# Changing an antibody Fv against a Lacticaseibacillus KTSC domain

The target is a KTSC domain-containing protein from Lacticaseibacillus, and the sequence here may be just one domain of it. The site spans helices, strands and loops, mixing hydrophobic side chains with charged ones, mostly acidic.

Target sequence: MLTMIEQQTRNDVQISIDDSTFITVVPSAVYNLEVWEYVDGSRPHRMGRMDYKFNRDSFAGFIYRLFPGVDFVKIHDLQKQINPFFDFEV

Starting Fv: VH: EVQLVQSGAEVKKPGSSVKVSCKASGGSIRSFGVSWVRQAPGQGLEWMGGINPKYGTINYAQKFQGRVTITADESTSTAYMELSSLRSEDTAVYYCARTSIFSPLFLISWGQGTLVTVSS VL: NFMLTQPHSVSESPGKTVTISCTRSSGSIGDIPVYWYQQRPGSAPTTVIYRNKYRLSGVPDRFSGSIDSSSNSASLTISGLKTEDEADYYCQSYDVSLKELVFGGGTKLTVL

Folding the sequences together gives this model.
Amino acid sequence: MLTMIEQQTRNDVQISIDDSTFITVVPSAVYNLEVWEYVDGSRPHRMGRMDYKFNRDSFAGFIYRLFPGVDFVKIHDLQKQINPFFDFEV
Amino acid sequence: EVQLVQSGAEVKKPGSSVKVSCKASGGSIRSFGVSWVRQAPGQGLEWMGGINPKYGTINYAQKFQGRVTITADESTSTAYMELSSLRSEDTAVYYCARTSIFSPLFLISWGQGTLVTVSS
Amino acid sequence: NFMLTQPHSVSESPGKTVTISCTRSSGSIGDIPVYWYQQRPGSAPTTVIYRNKYRLSGVPDRFSGSIDSSSNSASLTISGLKTEDEADYYCQSYDVSLKELVFGGGTKLTVL
């Protein structure tokens, strides 16, 4: 669930996965999706990035590499939150 | 800023059960997963299992399968671990710990621990 | 199924550097991240290193983590040792097939 406050303060979109991980989406960038991790106020670090716009079929593999053993239902749930920012329906 | 506060120490007889609570303060238990780890006196850490309240998923370590029950009450932001058929070797400090709900690969922060003593 | 093996104890003088090893018995150390916990006597553990090398907030930069594929091990290195670093240290990884967290046996660090 993306907050409007996050959209207003940055040119990119943030999607919180939980209290320690988030995704940034900048649809106009070459690497338009990044996964970030931070824990208890540590400086965030980028776990990985991809060109999601043209490679979304590779998303599950990308996420599994970053989060070994993650349930596919969670990956699917996450994609449902990401996809609206890329306008794939046309 | 999320703190995990556990219930107080307990003394139990062999064959009984114990239920330890772990209350999240400063946040909702829906925002993270909860794992349980125990430590017998003078021994190492041993993972028991964990729960992801958002997805309703529970995983138990094979060693404890059948004896441990892990639950959560989202309305009170409290997780519970119940261990049945207690034996003296179950004497340990039991910790709850916060994990990521997406992928619980590690323990982010820890409760203060609950000593459970099993003796006749 | 794999085990993580740590030395039972290590010791070193204040101001010096110590390295605590964590050797994985099967599968590659590099495939699944390693995590490190500190437990001072009488206290709950605290998380100090996540995902091989990143420090949690408040952890001094003299703590560092690394992995070495040739020895199939992870290491926690503490430089500039202080007496407050005297604690038990545990490494931990994840067994994907069992969906279990796996801890090393722990290392007692003594600062002389």
């Amino acid at each position: 669930m993306l907050t409007m406050i996050e959209q207003q303060t940055r040119n990119d979109v943030q999607i919180s996965i939980d209290d320690s991980t988030f995704i940034t989406v900048v649809p106009s960038a070459v690497y338009n999706l990044e996964v970030w991790e931070y824990v208890d106020g540590s400086r965030p670090h980028r776990m990985g990035r991809m060109d999601y716009k043209f490679n979304r079929d590779s998303f599950a593999g990308f996420i599994y590499r970053l989060f070994p053993g993650v349930d596919f239902v969670k990956i699917h749930d996450l994609q449902k939150q990401i996809n609206p920012f890329f306008d794939f329906e046309v | 800023e999320v703190q995990l506060v556990q219930s107080g120490a307990e003394v139990k007889k062999p064959g009984s059960s114990v239920k330890v609570s772990c209350k999240a303060s400063g946040g909702s238990i829906r925002s993270f997963g909860v794992s349980w780890v125990r430590q017998a006196p003078g021994q190492g850490l041993e993972w028991m299992g964990g729960i992801n309240p958002k997805y309703g998923t529970i995983n138990y370590a094979q060693k404890f399968q059948g004896r441990v029950t892990i639950t959560a009450d989202e309305s009170t932001s409290t997780a519970y671990m119940e261990l049945s058929s207690l034996r003296s070797e179950d004497t340990a400090v039991y910790y709850c710990a916060r994990t990521s709900i997406f992928s619980p690969l590690f323990l982010i922060s820890w409760g203060q621990g609950t000593l459970v003593t099993v003796s006749s | 199924n794999f085990m993580l093996t740590q030395p039972h104890s290590v010791s070193e003088s204040p101001g010096k550097t110590v390295t605590i090893s964590c050797t994985r018995s099967s599968g590659s150390i590099g495939d699944i991240p390693v995590y490190w916990y500190q437990q001072r006597p009488g206290s709950a553990p605290t998380t100090v290193i996540y995902r091989n090398k990143y420090r949690l907030s408040g952890v001094p930069d003299r703590f560092s983590g690394s992995i070495d594929s040739s020895s199939n091990s992870a290491s926690l290195t503490i430089s500039g040792l202080k007496t407050e670093d005297e604690a038990d240290y545990y490494c931990q990884s994840y067994d994907v097939s069992l969906k279990e967290l796996v801890f090393g046996g722990g290392t007692k660090l003594t600062v002389l």

Binder residues carry HC or LC for heavy or light chain, and unprefixed residues are the target's. Numbering is sequential along each chain. All structures and binding effects are model predictions, so experiments could tell a different story.

## Step 1: HC F32G + LC I32L + LC R51D

HC Phe32 grazes Asp19, and LC Ile32 rests against Pro68. LC Arg51 forms a salt bridge with Glu37, lies against Met47 and hydrogen-bonds to the Leu66 backbone. The variant is predicted to bind far worse than the start, with no reliable placement on the target. An acid facing Glu37 is a plausible cause, though the changes are not separated.

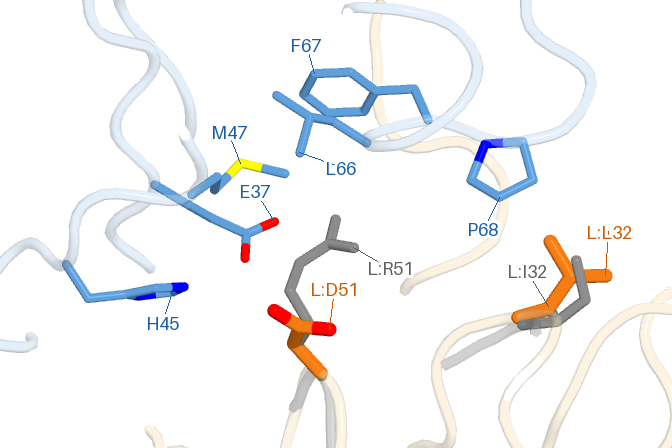
LC R51D and LC I32L overlaid on the earlier pose near Glu37, Met47 and Pro68, with old side chains gray, new ones orange and target residues blue. Each close-up shows one of several predicted models, with close polar atoms joined by dashes; a bond that most other predictions lack is treated as absent in the text.

## Step 2: LC R51K

Lysine keeps the positive charge that LC Arg51 offers Glu37. This change is predicted to impair binding severely, and no convincing complex emerges. Charge alone seems insufficient: arginine's longer reach and branched guanidinium group probably matter in this spot.

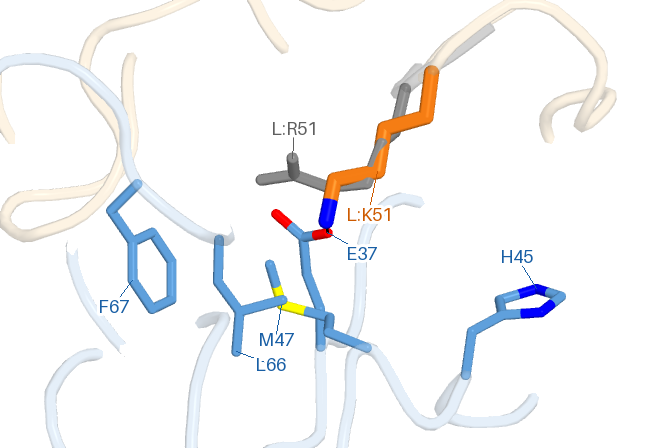
LC R51K beside Glu37, Met47 and Leu66.

## Step 3: HC R98Y + HC F102L + HC F106Y

In CDR-H3, HC Arg98 pairs with Asp19 and Asp40, and HC Phe106 leans on Val39. HC Phe102 sits among Ile17, Ile63, Phe67, Val70, Lys74 and Leu78. The combination is predicted to bind much worse, leaving its pose uncertain. Lost salt bridges or an underfilled hydrophobic pocket could each explain that.

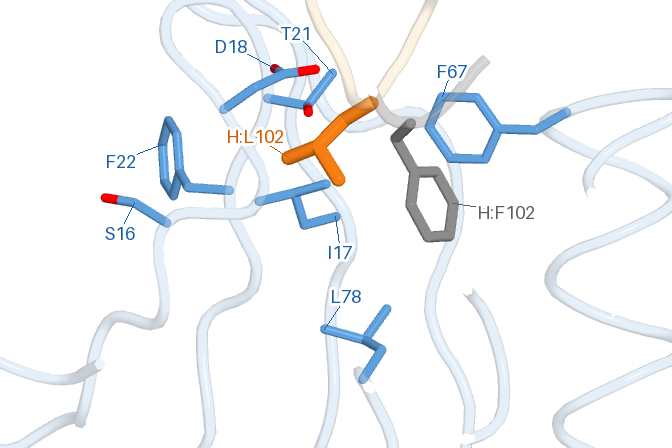
HC F102L overlaid on the earlier pose among Ile17, Phe67 and Leu78.

## Step 4: HC I101L + LC R51S + LC R55S

HC Ile101 contacts Asp18 and makes backbone hydrogen bonds to it and Lys74. LC Arg51 pairs with Glu37, while LC Arg55 only brushes Ser42. Together the changes are predicted to impair binding greatly, and no dependable pose remains. Given step 2, losing LC Arg51 may be explanation enough.

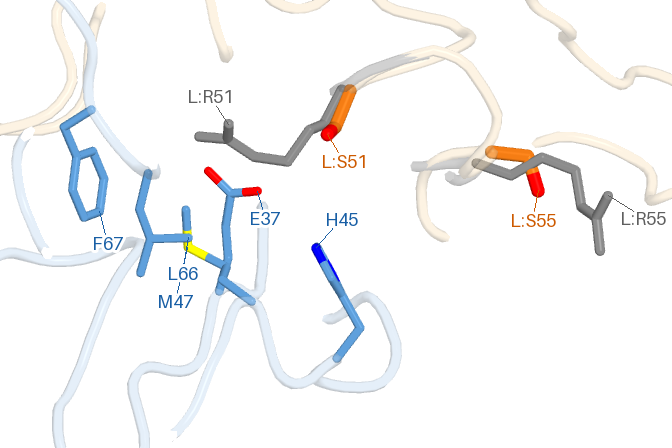
LC R51S and LC R55S superposed on the earlier pose, with Glu37, His45 and Met47.

## Step 5: LC Y50H + LC Y54S

The framework residue LC Tyr50 lies across Glu37, Val39 and His45, hydrogen-bonding to Ser42 and His45. LC Tyr54 also meets His45. This pair is predicted to bind worse than the current lead. LC His50 keeps only Val39, and LC Ser54 makes no lasting contact. HC Leu105 picks up Pro68 and HC Phe106 picks up Glu37, but these apparently cannot replace the aromatic cover around His45.

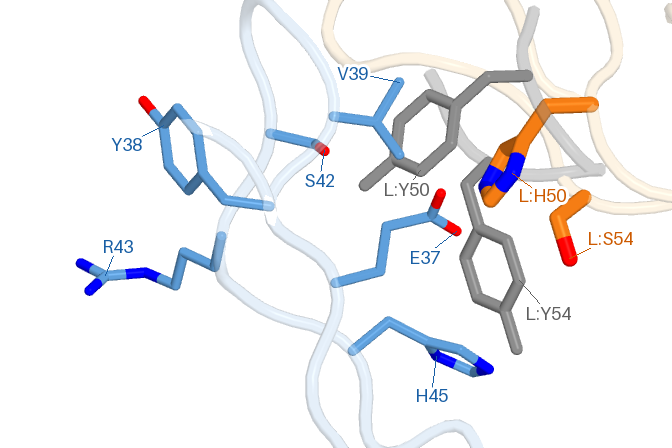
LC Y50H and LC Y54S near Val39, Ser42 and His45.

## Step 6: HC Y55H

HC Tyr55, in CDR-H2, lies along Lys74 and hydrogen-bonds to Asp77. With histidine, the Fv is predicted to bind about as well, and the change is not kept. The new ring still meets Lys74, but the Asp77 bond goes, as does HC Ile101's packing against Asp18. Neither seems essential.

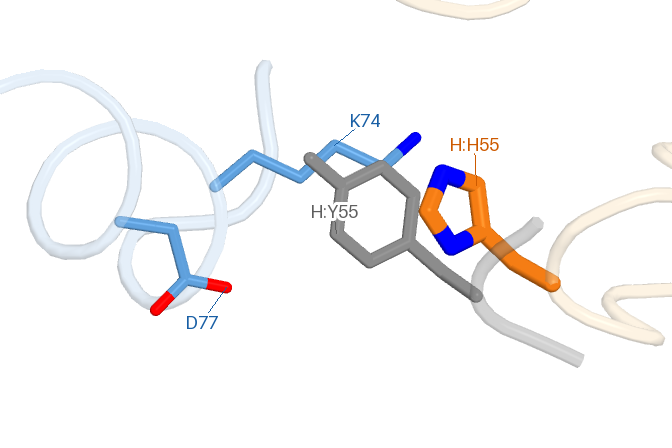
HC Y55H beside Lys74 and Asp77.

## Step 7: HC S109Y + LC R51G

HC Ser109 skims Asp40, and LC Arg51 engages Glu37, Met47 and Leu66. The result is predicted to bind far worse and cannot be placed with confidence. Glycine removes the arginine side chain entirely, the likeliest cause, although the added tyrosine may contribute.

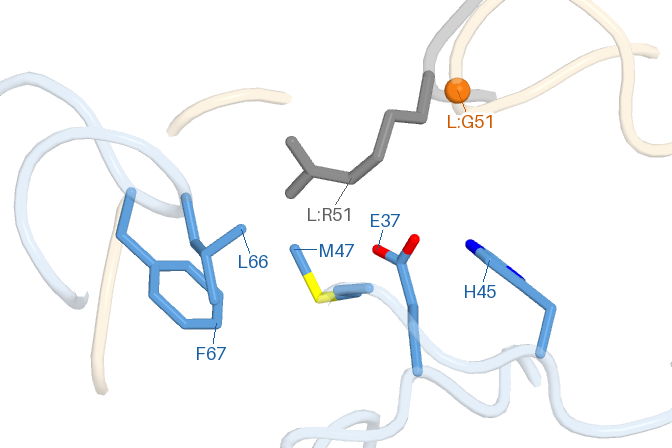
LC R51G near Glu37, Met47 and Leu66.

## Step 8: HC F32P + HC I101P + HC I108V

HC Phe32 lightly touches Asp19, HC Ile101 bonds through its backbone to Asp18 and Lys74, and HC Ile108 rests on Val39. These changes are predicted to impair binding sharply, with no trustworthy pose to inspect. Proline restricts the backbone and lacks an amide hydrogen, so either substitution might disturb its loop.

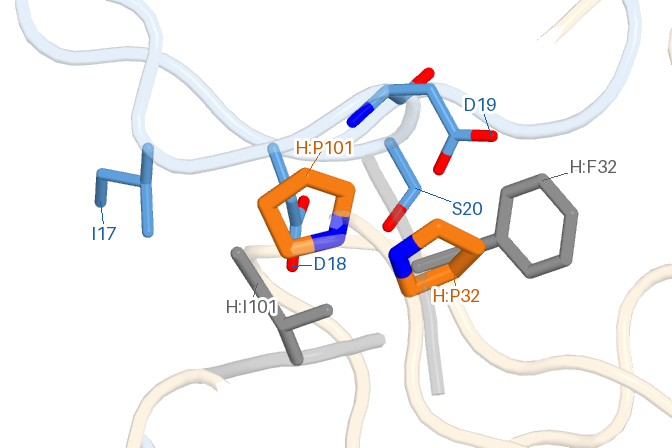
HC I101P and HC F32P laid over the earlier pose near Asp18 and Asp19.

## Step 9: HC S100G + HC I101P

HC Ser100 hydrogen-bonds to Asp18, as does the backbone of HC Ile101. Predicted binding is essentially unchanged, and the current lead stays. HC Gly100 hardly reaches Asp18, while HC Pro101 sits against it and keeps only the backbone bond to Lys74. HC Tyr55 loses its Asp77 bond. Proline therefore seems tolerable here, at least beside a flexible glycine.

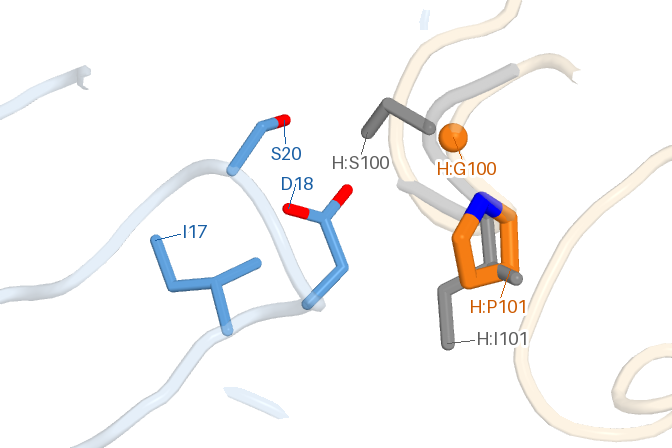
HC I101P and HC S100G beside Ile17, Asp18 and Ser20.

## Step 10: HC K54R + HC S100L + HC I108V

HC Lys54 just reaches Asp77, HC Ser100 bonds to Asp18, and HC Ile108 contacts Val39. The variant is predicted to bind much like the current lead and is not adopted. HC Arg54 brushes Ile17, HC Leu100 meets Ser20, HC Val108 retains Val39, and LC Pro33 gains Pro68. The new packing may offset the lost polar links from HC Tyr55 to Asp77, HC Arg98 to Asp19 and HC Ile101 to Asp18. With step 9, this leaves HC F32P the main suspect in step 8.

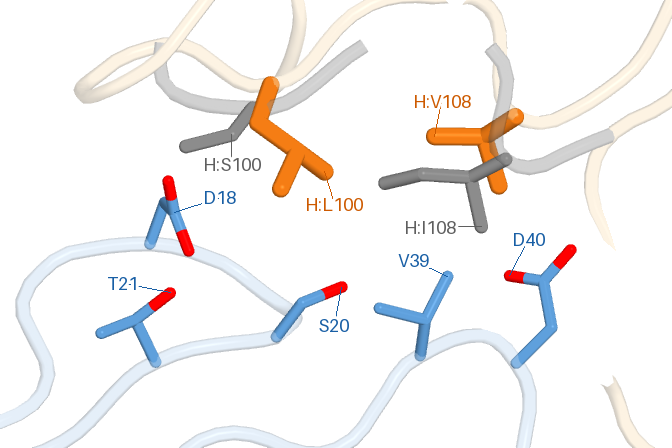
HC S100L and HC I108V with Asp18, Ser20 and Val39.

## Step 11: HC Y55R + HC I108L

HC Tyr55 contacts Lys74 and Asp77, and HC Ile108 lies against Val39. Replacing both is predicted to impair binding heavily, and the complex is no longer well defined. Repulsion between arginine and Lys74 is a reasonable guess, but the leucine cannot be excluded.

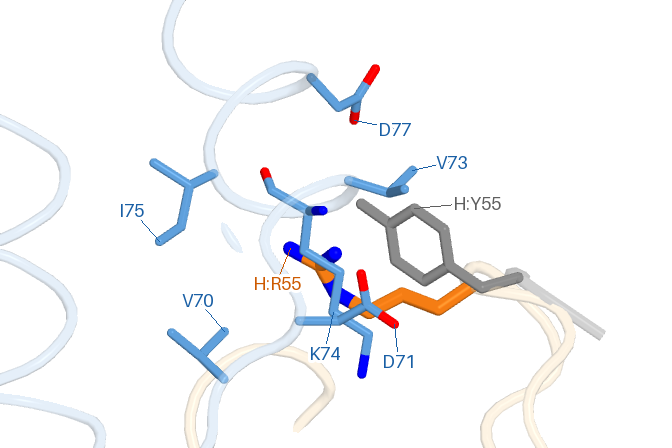
HC Y55R overlaid on the earlier pose near Asp71, Lys74 and Asp77.

## Step 12: HC Y55E

Glutamate replaces the ring that lies along Lys74 and bonds to Asp77. The change is predicted to improve binding, and this variant becomes the current lead. HC Glu55 still packs against Lys74 and adds a salt bridge to it, the likely source of the gain. Elsewhere, LC Pro33 meets Pro68 and the LC Ser57 backbone bonds to Ser42, while LC Tyr50 loses its Ser42 bond and HC Ile101 its Asp18 packing.

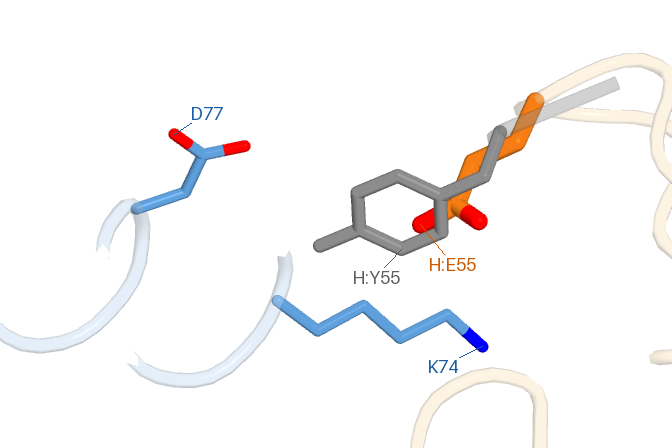
HC Y55E beside Lys74 and Asp77.

## Step 13: HC E55Y + HC S100N + LC K99R

In the current lead, HC Glu55 pairs with Lys74, HC Ser100 only grazes Asp18, Ser20 and Thr21, and LC Lys99 has no persistent contact. The variant is predicted to bind better, so all its changes carry forward. HC Asn100 packs against Asp18 and hydrogen-bonds to Ser20, the restored HC Tyr55 rests on Lys74, and LC Arg99 brushes Gly69.

HC Ile101 trades its Asp18 backbone bond for packing, the Ser42 bond returns from LC Ser57 to LC Tyr50, and LC Arg51 adds packing against Glu37. The asparagine may be what outweighs the surrendered salt bridge, but no variant isolates it.

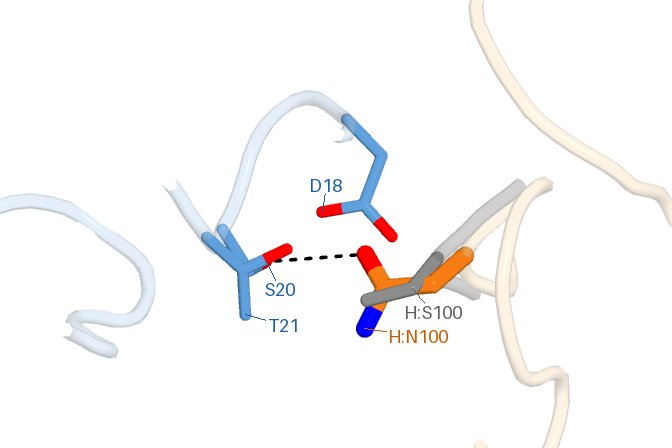
HC S100N beside Asp18, Ser20 and Thr21.

## Step 14: HC S103D

HC Ser103 sits against Phe67. With aspartate there, the Fv is predicted to bind far worse. The Phe67 contact survives, but the carboxylate lies close to Glu37, and repulsion probably shifts the loop. HC Phe102 loses its backbone bond to Lys74, HC Ile108 leaves Val39, and LC Tyr50 releases Ser42. Fresh contacts with Gly69 and Asp18 apparently do not compensate.

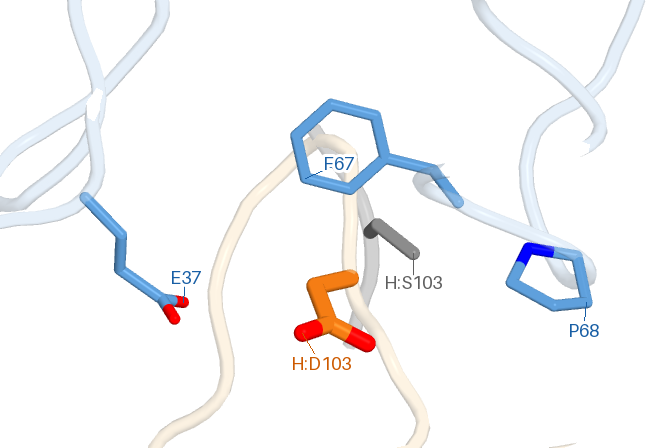
HC S103D near Glu37, Phe67 and Pro68.

## Step 15: HC P53V

HC Pro53, in CDR-H2, makes no stable contact with the target. Valine is predicted to leave binding about the same and is not retained. It makes no stable contact either, which probably explains the indifference.

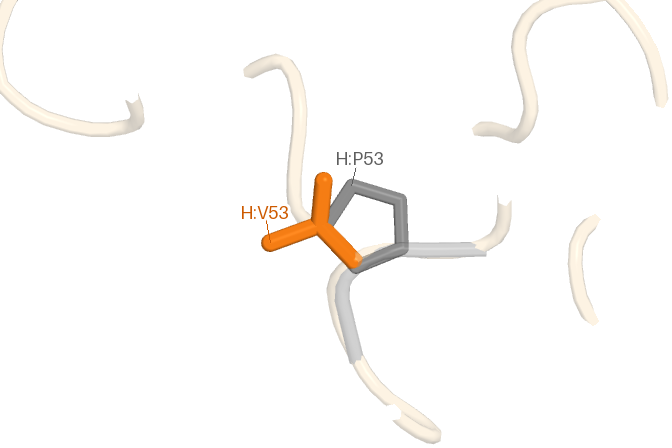
HC P53V, with no target residue near enough to draw.

## Step 16: HC N100L + HC F102L

HC Asn100 engages Asp18 and Ser20, while HC Phe102 fills the hydrophobic pocket and bonds through its backbone to Asp18 and Lys74. The double change is predicted to impair binding drastically, with no credible pose. Leucine at HC position 100 is tolerated in step 10, whereas HC F102L also features in step 3, so suspicion falls on losing the ring.

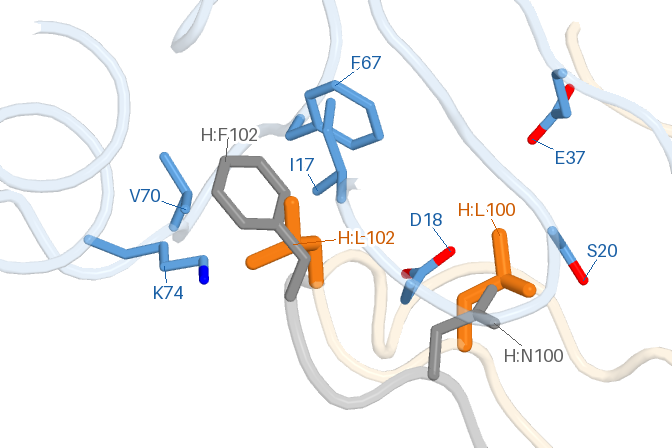
HC F102L and HC N100L with Ile17, Asp18, Ser20, Phe67 and Lys74.

## Step 17: HC N52D + HC L105G

HC Asn52 makes glancing contact with Lys74, as HC Leu105 does with Pro68. This variant is predicted to bind better and takes over as the current lead. HC Asp52 forms a salt bridge with Lys74, while HC Gly105 has no lasting contact. HC Ser31 and HC Phe32 now engage Asp19, and HC Tyr55 regains Asp77, although HC Phe102 loses its backbone bonds and HC Ser103 leaves Phe67. The charge pairing echoes step 12, but glycine may also help by letting CDR-H3 resettle.

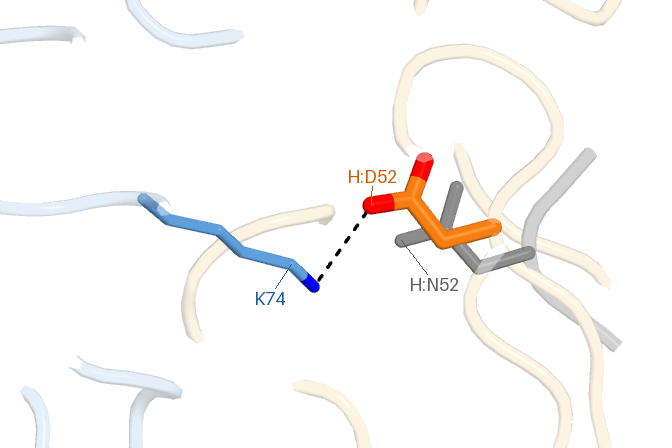
HC N52D beside Lys74.

## The resulting Fv: HC N52D + HC S100N + HC L105G + LC K99R

The step 17 design is the best overall. It is predicted to bind far better than the start, with a confidently modelled interface.

Final sequence: VH: EVQLVQSGAEVKKPGSSVKVSCKASGGSIRSFGVSWVRQAPGQGLEWMGGIDPKYGTINYAQKFQGRVTITADESTSTAYMELSSLRSEDTAVYYCARTNIFSPGFLISWGQGTLVTVSS VL: NFMLTQPHSVSESPGKTVTISCTRSSGSIGDIPVYWYQQRPGSAPTTVIYRNKYRLSGVPDRFSGSIDSSSNSASLTISGLKTEDEADYYCQSYDVSLRELVFGGGTKLTVL

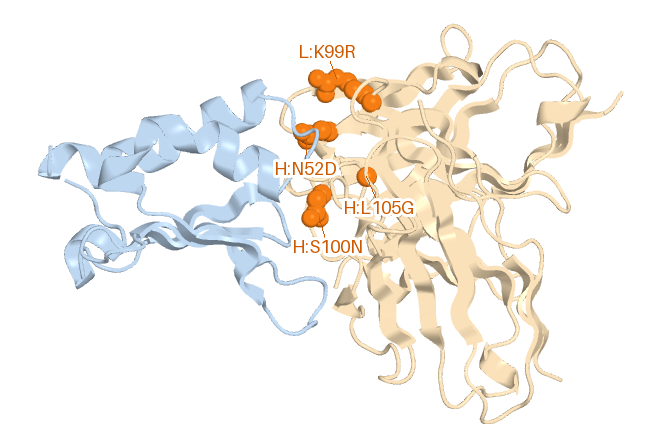
The whole final complex, target pale blue and binder pale orange, with side chains that differ from the start as orange spheres.

## What this target wants

The predictions favor a hydrophobic anchor ringed by complementary charges. HC Phe102 fills the pocket formed by Ile17, Ile63, Phe67, Val70, Lys74 and Leu78, and an aromatic ring seems preferred, though leucine is never tested alone. LC Arg51 pairs with Glu37, where even lysine is no substitute, and HC Arg98 pairs with Asp19 and Asp40. LC Tyr50 and LC Tyr54 supply aromatic cover around His45.

Lys74 appears to welcome an acidic partner, from HC position 55 or, less cleanly shown, HC position 52. HC position 100 is permissive, with asparagine offering a hydrogen bond to Ser20.

The predictions argue against replacing LC Arg51, shrinking those LC tyrosines together, or putting an acid at HC position 103 near Glu37. On weaker evidence from combined changes, they also disfavor a smaller anchor at HC position 102, proline at HC position 32 and a positive charge at HC position 55 facing Lys74.